The target was the catalytic subunit of molybdopterin synthase, modelled with this sequence: MHEQIRPSFALSDAPLQVEALRQALEHPRAGAFASFEGWVRNHNDGRSVAGLRYEAYAALAQAEGQRVLDEAMTRFSILQAQCVHRVGELGIGEMAVWVGVSAAHRGAAFEACRFIIDEVKARVPIWKHEHYLEGDAGWLHPESQ

The starting design was a 76-residue minibinder: MKKLNFAGLTKEELKKMTASELLAWAQRNEDKLSKEEKVEIINILIEKLDDLTRKERQELIEFVARMMGFDGKYPI

Computed backbone of the complex, before any changes:
């Protein structure tokens, strides 16, 4: 008997609760757990970053995110999977995305976790806008004055 | 109240289109559609998402990005 639990993809406008997310993926038949955390960095393209904003088209993001997780459950021998992506304003070091996978064995857990984050980044309609520390957002005075 | 006229088609006519036909039609008529009309079309396409190819789902995401003003940025 294979005891797969329906995976879930979610958007959250609140800080991610990692301990609760991890606890929800405990499973009596899991011998392995793998996770990925994406964090907001203090730089992008050589510029200092003060924070960023994520926006999503929620209905499409939910549909595409769920399809990624369903594909992972089909492709890999895993028991549970979850992905939560943050939306809204985030500061440096805040967690933007969490992926968790429980499986009987570590190989499938790692492979599925990698698949999920790669496909979420490629397919889910979430956009980011960096807030740079320098206030040079196109401020230029025309030379003719 | 807002009027939804979908560039001369009814909502029922849109729902009878295949997912591929509706997406192509929405792209061709993008400049004639209000934001509210685009949202209704996107909701129909989400219900038919399994009928779109991977390339067409990417085109739908780009259509949504243009409607929202995001210029195709991704969260990579």
């Amino acid at each position: 008997m294979h005891e797969q639990i329906r995976p879930s993809f979610a958007l959250s406008d609140a800080p991610l609760q990692v301990e609760a997310l991890r606890q929800a993926l405990e499973h009596p038949r899991a011998g392995a757990f793998a996770s990925f955390e994406g964090w907001v960095r203090n730089h992008n393209d050589g510029r200092s970053v003060a924070g960023l904003r994520y926006e999503a088209y929620a209905a499409l993001a939910q549909a595409e995110g769920q399809r990624v997780l369903d594909e992972a459950m089909t492709r890999f021998s895993i028991l549970q999977a979850q992905c939560v992506h943050r939306v809204g304003e985030l500061g440096i070091g805040e967690m933007a995305v969490w992926v968790g996978v429980s499986a009987a064995h570590r190989g499938a857990a790692f492979e599925a976790c990698r698949f999920i984050i790669d496909e979420v980044k490629a397919r889910v309609p979430i956009w980011k806008h960096e807030h740079y520390l320098e206030g040079d957002a196109g401020w230029l005075h025309p030379e003719s004055q | 109240m807002k009027k939804l006229n979908f560039a001369g088609l009814t909502k029922e006519e849109l729902k009878k289109m295949t997912a591929s036909e509706l997406l192509a039609w929405a792209q061709r008529n993008e400049d004639k559609l209000s934001k509210e009309e685009k949202v209704e079309i996107i909701n129909i396409l989400i219900e038919k998402l399994d009928d779109l190819t991977r390339k067409e789902r990417q085109e739908l995401i780009e259509f949504v990005a243009r409607m929202m003003g995001f210029d195709g940025k991704y969260p990579i």

The site had a helical side, where target A59, L60 and A63 lay near the charged E64, R67 and R123, and a side built from strands and loops, including target Y57, P125, I126, W127 and K128. The binder met it with helices 3 and 4 and its C-terminal loop.

All structures and outcomes described here were predicted by a model, and none was measured. Each trial placed substitutions in the parent sequence, meaning the best design up to that point.

## Trial 1: I46W+P75I

Binder I46, in helix 3, rested on target A59 and L60, while P75 in the binder's terminal loop only grazed target K121, I126 and W127. The pair produced a large predicted loss. The model could not place the binder with confidence, so there were no new contacts to interpret. Tryptophan may have been too bulky for the helix contact, but its effect was not isolated.

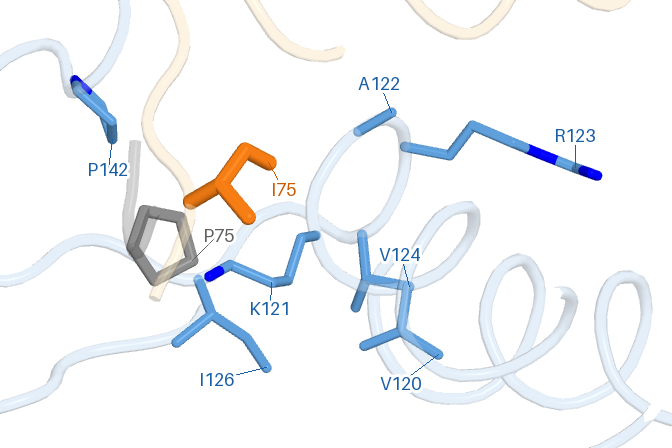
P75I near target V120 to V124 and I126, with the old side chain gray, the new one orange and target residues blue. Here and below, any dashes link polar atoms that lie close in one sampled model; the description keeps to bonds found in a majority of the models.

## Trial 2: P75Q

Binder P75, at the fringe of target K121, I126 and W127, was changed alone. Predicted binding was essentially unchanged, and the parent sequence was kept. Binder Q75 formed a backbone-to-backbone hydrogen bond with target K128, and binder Y74 settled against target W127. The loop could evidently reach this strand, though these contacts brought no clear benefit.

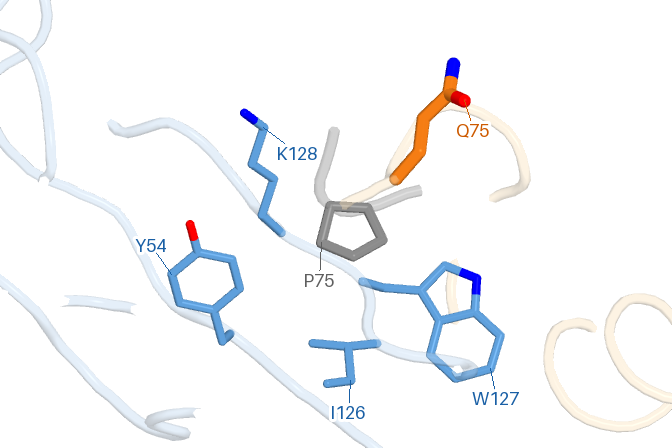
P75Q beside target Y54, I126, W127 and K128.

## Trial 3: M67R+F70I

Binder M67, in helix 4, lay against target Y57, and binder F70, in the loop, against target E55 and W127. The variant ranked worse. The new arginine found no stable partner, while the isoleucine touched target W127 and W139, and binder M68 reached target E55. Losing methionine's nonpolar contact with the tyrosine ring was a plausible cause.

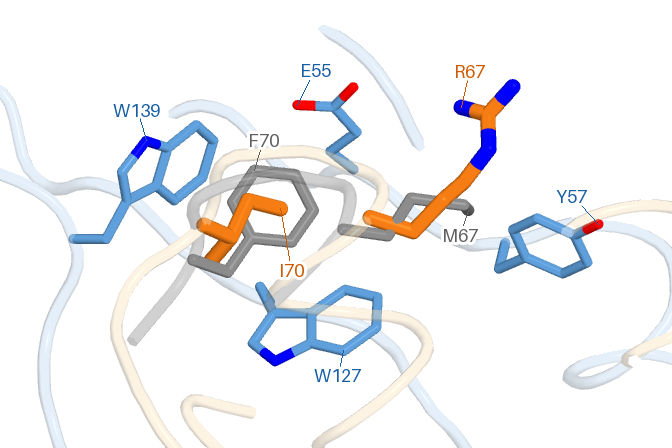
M67R+F70I with target E55, Y57, W127 and W139.

## Trial 4: V64M+F70M

In the parent sequence, V64 of helix 4 touched target Y57, and binder F70 touched target E55 and W127. Predicted binding was reduced. Binder M64 spread over target Y57, L60, P125 and W127, and binder M70 met target W127 and W139, but binder M67 came off target Y57. The longer side chain at binder position 64 may have displaced its neighbour.

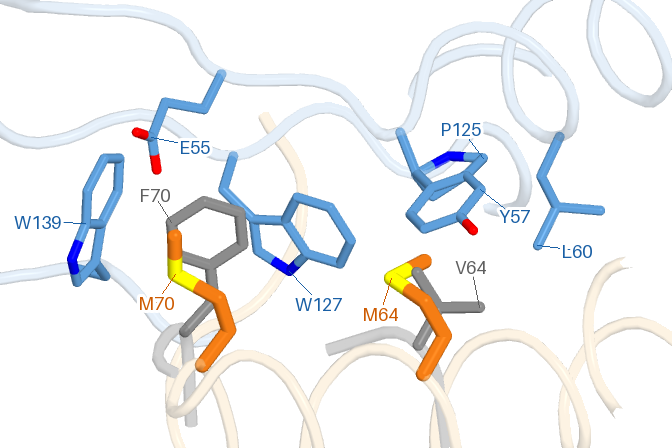
V64M+F70M among target E55, Y57, L60, P125, W127 and W139.

## Trial 5: R57P+L60V

Binder R57, in helix 4, formed a salt bridge with target E64, close to the like charges of target R67 and R123. Binder L60 leaned on the target's own L60. Replacing both made the design far less likely to bind, by the model. The valine kept the leucine contact, but the proline hardly reached target E64 or R67. Binder L49 lost target L60 and R67, and binder D50 lost its salt bridge to target R67, although some contacts formed elsewhere. Proline lacks a backbone amide hydrogen and may have distorted the helix as well as removing a charge.

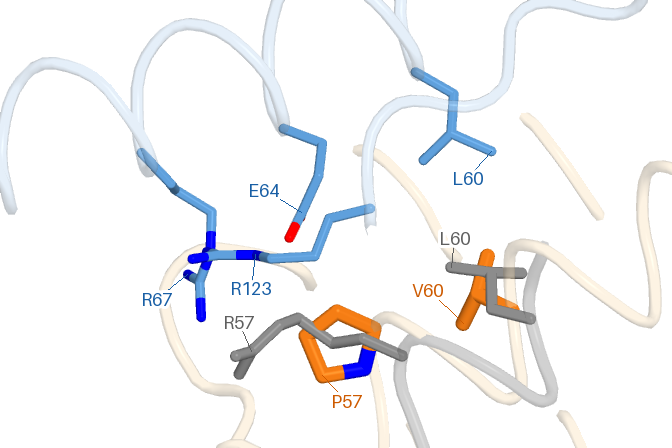
R57P+L60V facing target L60, E64, R67 and R123.

## Trial 6: A65V

The methyl group of binder A65, in helix 4, sat against target W127. With valine there, the design ranked far worse. The new side chain touched the same tryptophan, so the contacts alone did not explain the loss. There may have been too little room for a branched residue, and valine also favors helices less than alanine does.

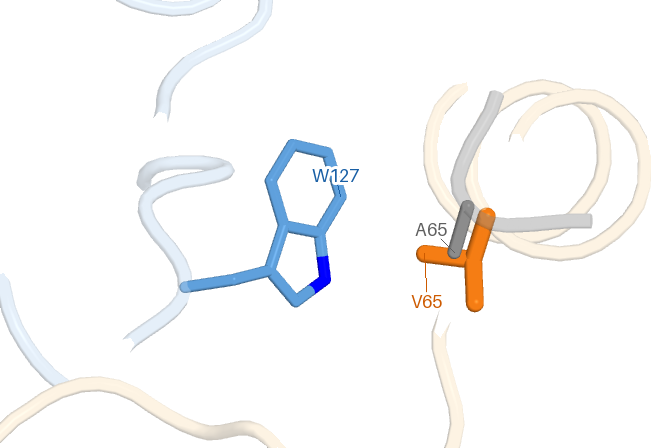
A65V against target W127.

## Trial 7: Y74N+P75K

Both binder loop residues were loosely engaged, Y74 brushing target W127 and P75 brushing target K121, I126 and W127. The result was a predicted gain, and this became the parent sequence. Binder N74 made a backbone-to-backbone hydrogen bond with target K128. Binder K75 hydrogen-bonded to the backbone of target K121 and V124 and, through its own backbone, to target K128. Both new residues lay against target W127, and binder F70 reached target H129. Together the substitutions probably fastened the loop along the strand, with lysine's amino group well suited to exposed carbonyls.

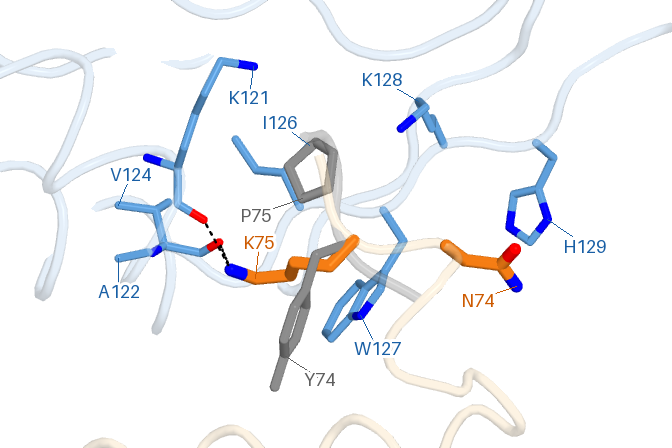
Y74N+P75K alongside target K121, V124, W127, K128 and H129.

## Trial 8: F70T+K75I

Binder F70 now covered target E55, W127 and H129, while binder K75 bonded to target K121, V124 and K128 and touched W127. Predicted binding fell. The threonine retained only target W127, the isoleucine had no lasting contact, and binder N74 slipped off target W127. The loop seemed to have lost both packing surface and a polar anchor, in unknown proportions.

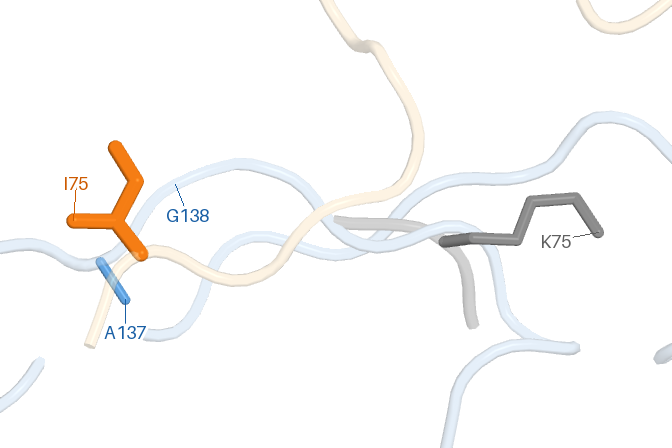
K75I near target A137 and G138, with the old binder laid onto the new pose.

## Trial 9: A65L

Binder A65 still faced target W127 when leucine was put in its place. A large predicted loss followed. The leucine kept that contact, but binder L49, M67 and F70 lost target A63, Y57 and E55, respectively. Because leucine is comfortable in helices, excess size was the simpler explanation for both it and valine.

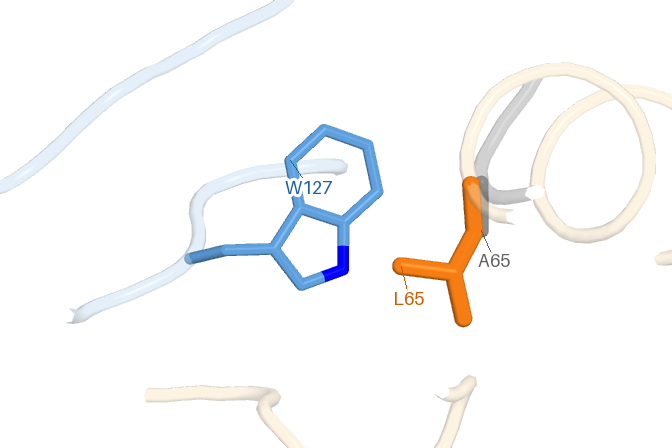
A65L next to target W127.

## Trial 10: R57H+A65V

Binder R57 paired with target E64 and lay along target R67, and binder A65 abutted target W127. The combination ranked worse. Histidine hydrogen-bonded to target E64 and R67 in place of the salt bridge, and valine stayed on the tryptophan. Binder F70 and N74 lost their packing with target H129 and W127, respectively. Valine was the likelier cause, given its earlier effect alone, and the changed parent sequence left histidine's contribution uncertain.

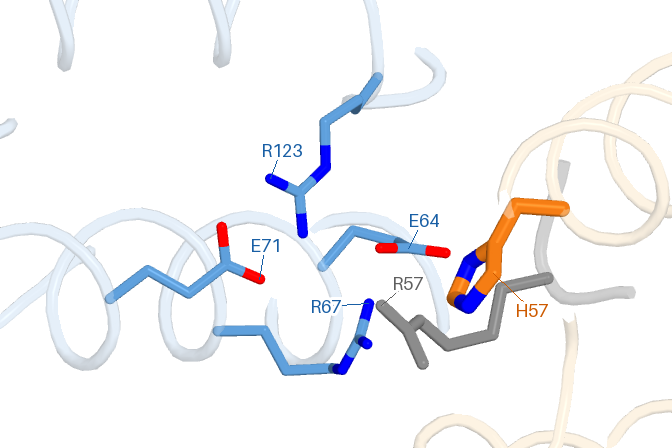
R57H with target E64, R67, E71 and R123.

## Trial 11: V39D

Binder V39, in helix 3, only skimmed target Y57. Aspartate improved predicted binding and was carried forward in the parent sequence. Binder D39 hydrogen-bonded to target Y57, and binder V64 gained target W127, while some packing with target A63, R67 and R123 lapsed. A carboxylate is a good acceptor for a tyrosine hydroxyl, so the gain probably came from turning a marginal contact into a specific one.

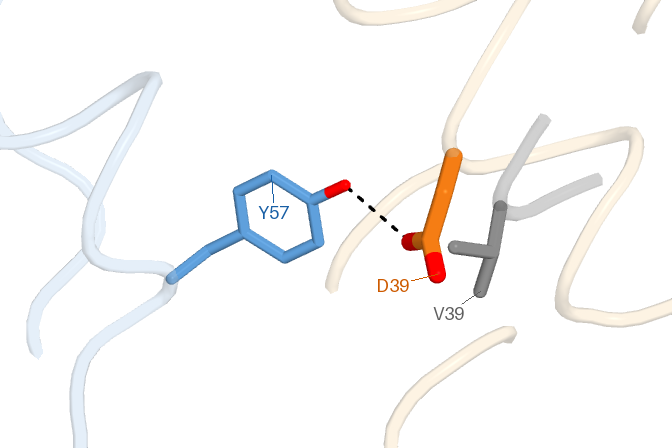
V39D beside target Y57.

## Trial 12: V64A

Binder V64 bridged target Y57 and W127. Trimming it to alanine left the design less likely to bind, by the model. Binder A64 reached only the tyrosine, and binder L49 shifted from target L60 to A63. Despite new contacts elsewhere, alanine probably underfilled the space between the two rings.

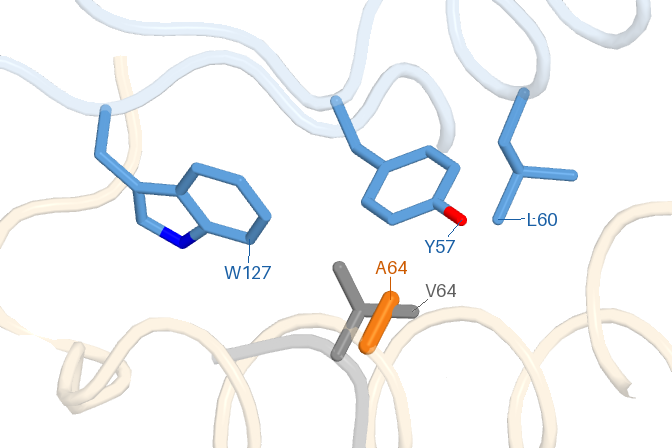
V64A with target Y57, L60 and W127.

## Trial 13: A65Y+I76Y

Binder A65 met target W127. The binder's last residue, I76, nestled among target Y54, K121, I126, W127 and K128, with its backbone hydrogen-bonded to that of I126. Predicted binding was greatly reduced. Binder Y65 touched target P125 and W127, but binder Y76 held no consistent contact, and binder K75 lost its bonds to target K121 and V124. Either tyrosine could have dislodged the tail, and extra bulk at binder position 65 had already been costly alone.

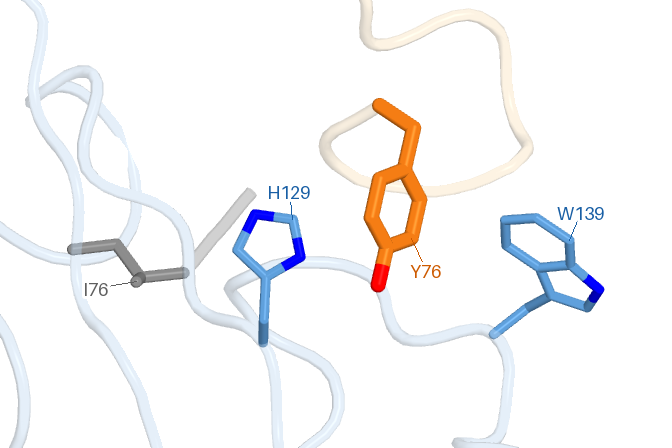
I76Y near target H129 and W139, with the old binder superimposed on the new pose.

## Trial 14: I46F+M68F

Binder I46 sat on target A59 and L60, and binder M68, in helix 4, on target Y57 and W127. The double substitution ranked far worse. Binder F68 kept both partners, whereas binder F46 kept only target A59, and the hydrogen bond from binder D39 to target Y57 disappeared. An aromatic ring at binder position 46 may have shifted helix 3. That would also fit trial 1, although neither trial tested the position alone.

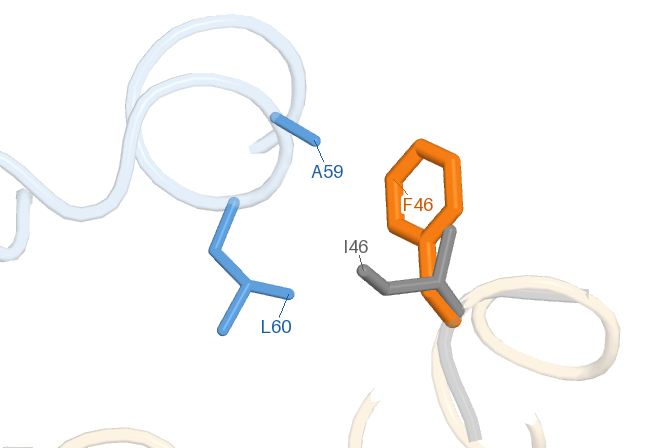
I46F at target A59 and L60, with the old binder overlaid on the new pose.

## Trial 15: I42F+V64F

Binder I42, in helix 3, and V64 both pressed on target Y57, with the valine also touching target W127. The predicted loss was large. Binder F64 contacted both rings, but binder F42 scarcely met the tyrosine. Binder D39 lost its hydrogen bond, and binder I46 moved from target A59 and L60 to Y57. The added rings probably overcrowded the tyrosine and pushed helix 3 out of position.

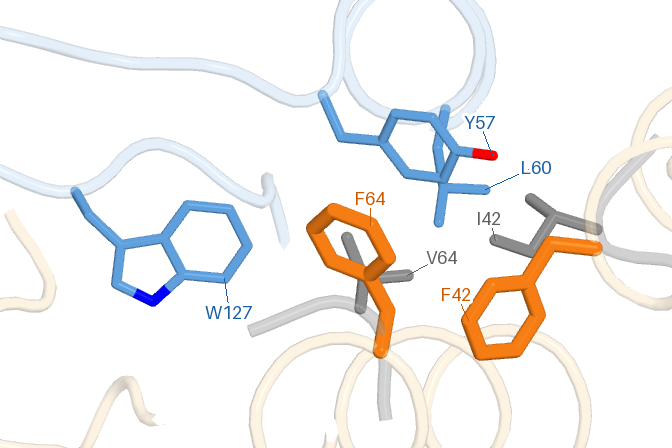
I42F+V64F around target Y57, L60 and W127.

## Trial 16: N74M+K75L

Binder N74 bonded to the backbone of target K128, binder K75 bonded to that of target K121 and V124, and both touched target W127. The nonpolar pair reduced predicted binding. Binder M74 lay across target R123, V124, P125 and W127, while binder L75 took over the backbone bond to target K128. Binder I76 lost target Y54 and its bond to target I126, and binder R54 lost a salt bridge with target E119. The tail appeared to have slipped by one residue along the strand.

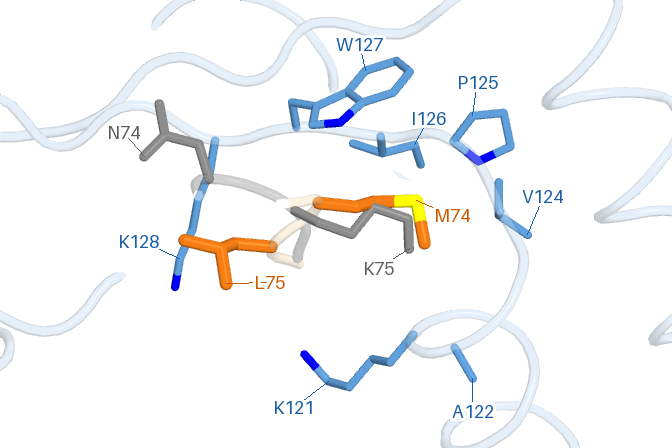
N74M+K75L along target K121, V124, P125, I126, W127 and K128.

## Trial 17: L60D

Binder L60, in helix 4, made a nonpolar contact with target L60. With aspartate, the design was far less likely to bind, by the model, and no reliable placement emerged. The likely reason was the cost of burying a charge against leucine, which offers it no polar partner.

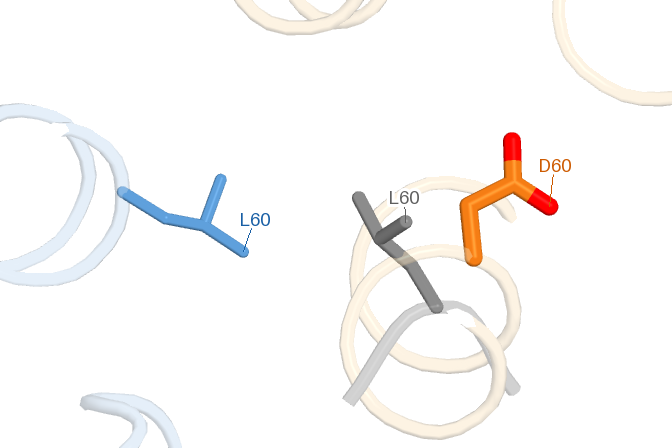
Binder L60D opposite target L60.

## Trial 18: I61V+F70I

Binder I61, in helix 4, leaned on target R123, and binder F70 on target E55 and W127. This pair ranked better and joined the parent sequence. Binder V61 lay against target P125 and W127, and binder I70 against target W127 and H129. Binder R54 picked up target R123 and binder M68 picked up target E55, although binder V64 lost target W127. The smaller nonpolar side chains may have seated the binder better around the tryptophan. Neither could be credited alone, but the presence of F70I here cast more suspicion on M67R in trial 3.

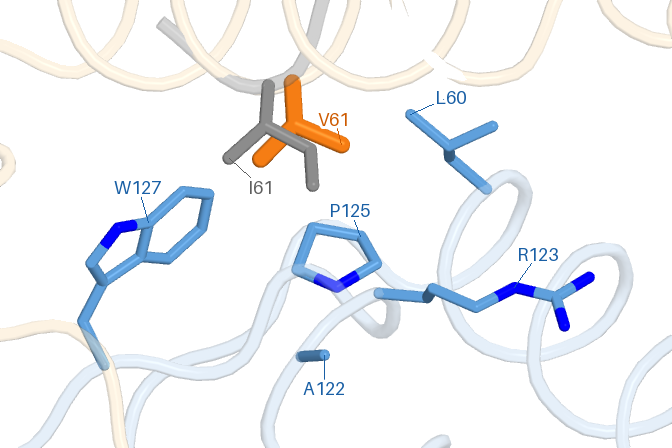
I61V among target L60, A122, R123, P125 and W127.

## Trial 19: V64W

Binder V64 now touched only target Y57. Tryptophan caused a large predicted loss. It reached target A56, Y57, P125 and W127, but binder M67, M68 and L49 lost target Y57, E55 and R67, respectively. As with methionine, the larger side chain seemed to gain its contacts at the expense of other binder residues.

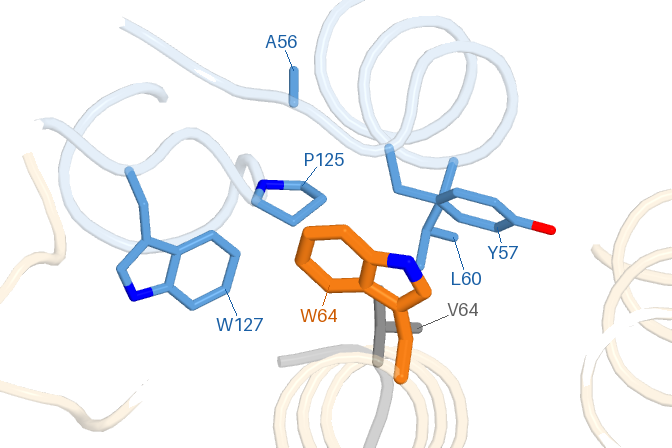
V64W with target A56, Y57, L60, P125 and W127.

## The final design

The best design came from trial 18 and carried V39D+I61V+F70I+Y74N+P75K. It ranked far better than the start, and its interface was predicted with confidence.

Its sequence was: MKKLNFAGLTKEELKKMTASELLAWAQRNEDKLSKEEKDEIINILIEKLDDLTRKERQELVEFVARMMGIDGKNKI

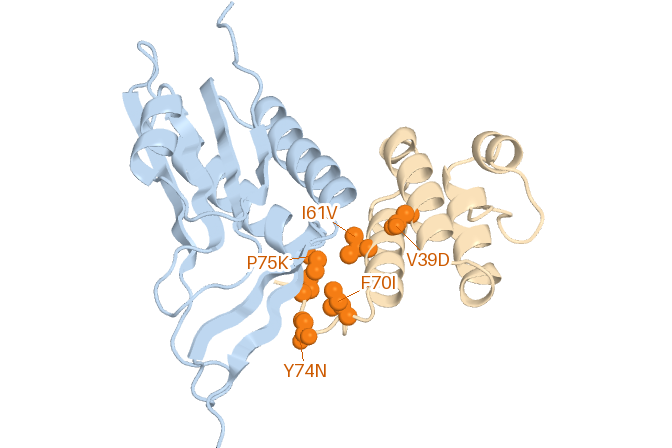
The whole final complex, with the target pale blue, the binder pale orange and side chains that differ from the start as orange spheres.

## What the target wanted from a binder

The predictions favored a closely fitted, aliphatic core. Binder I42, V64, M67 and M68 surrounded target Y57, binder I46, L49 and L60 covered target L60, and binder V61, A65, M68 and I70 met target W127. Size mattered most clearly at binder position 65, where alanine outranked every larger residue tried, and at position 64, where valine outranked both alanine and tryptophan.

Around that core, the predictions favored polar groups with specific partners. Binder D39 hydrogen-bonded to target Y57, and binder D50, R54 and R57 formed salt bridges with target R67, E119 and E64, respectively, though no bridge was tested alone. The preferred tail had binder N74 paired with the backbone of target K128, binder K75 bonded to the backbone of target K121 and V124, and a nonpolar binder I76 tucked against target Y54 and I126.

The predictions argued against extra bulk at binder positions 64 and 65 and a negative charge at 60. On the less certain evidence of paired substitutions, they also argued against aromatic rings at binder positions 42, 46 and 76, proline at 57, arginine at 67, and nonpolar replacements for the binder's N74 and K75.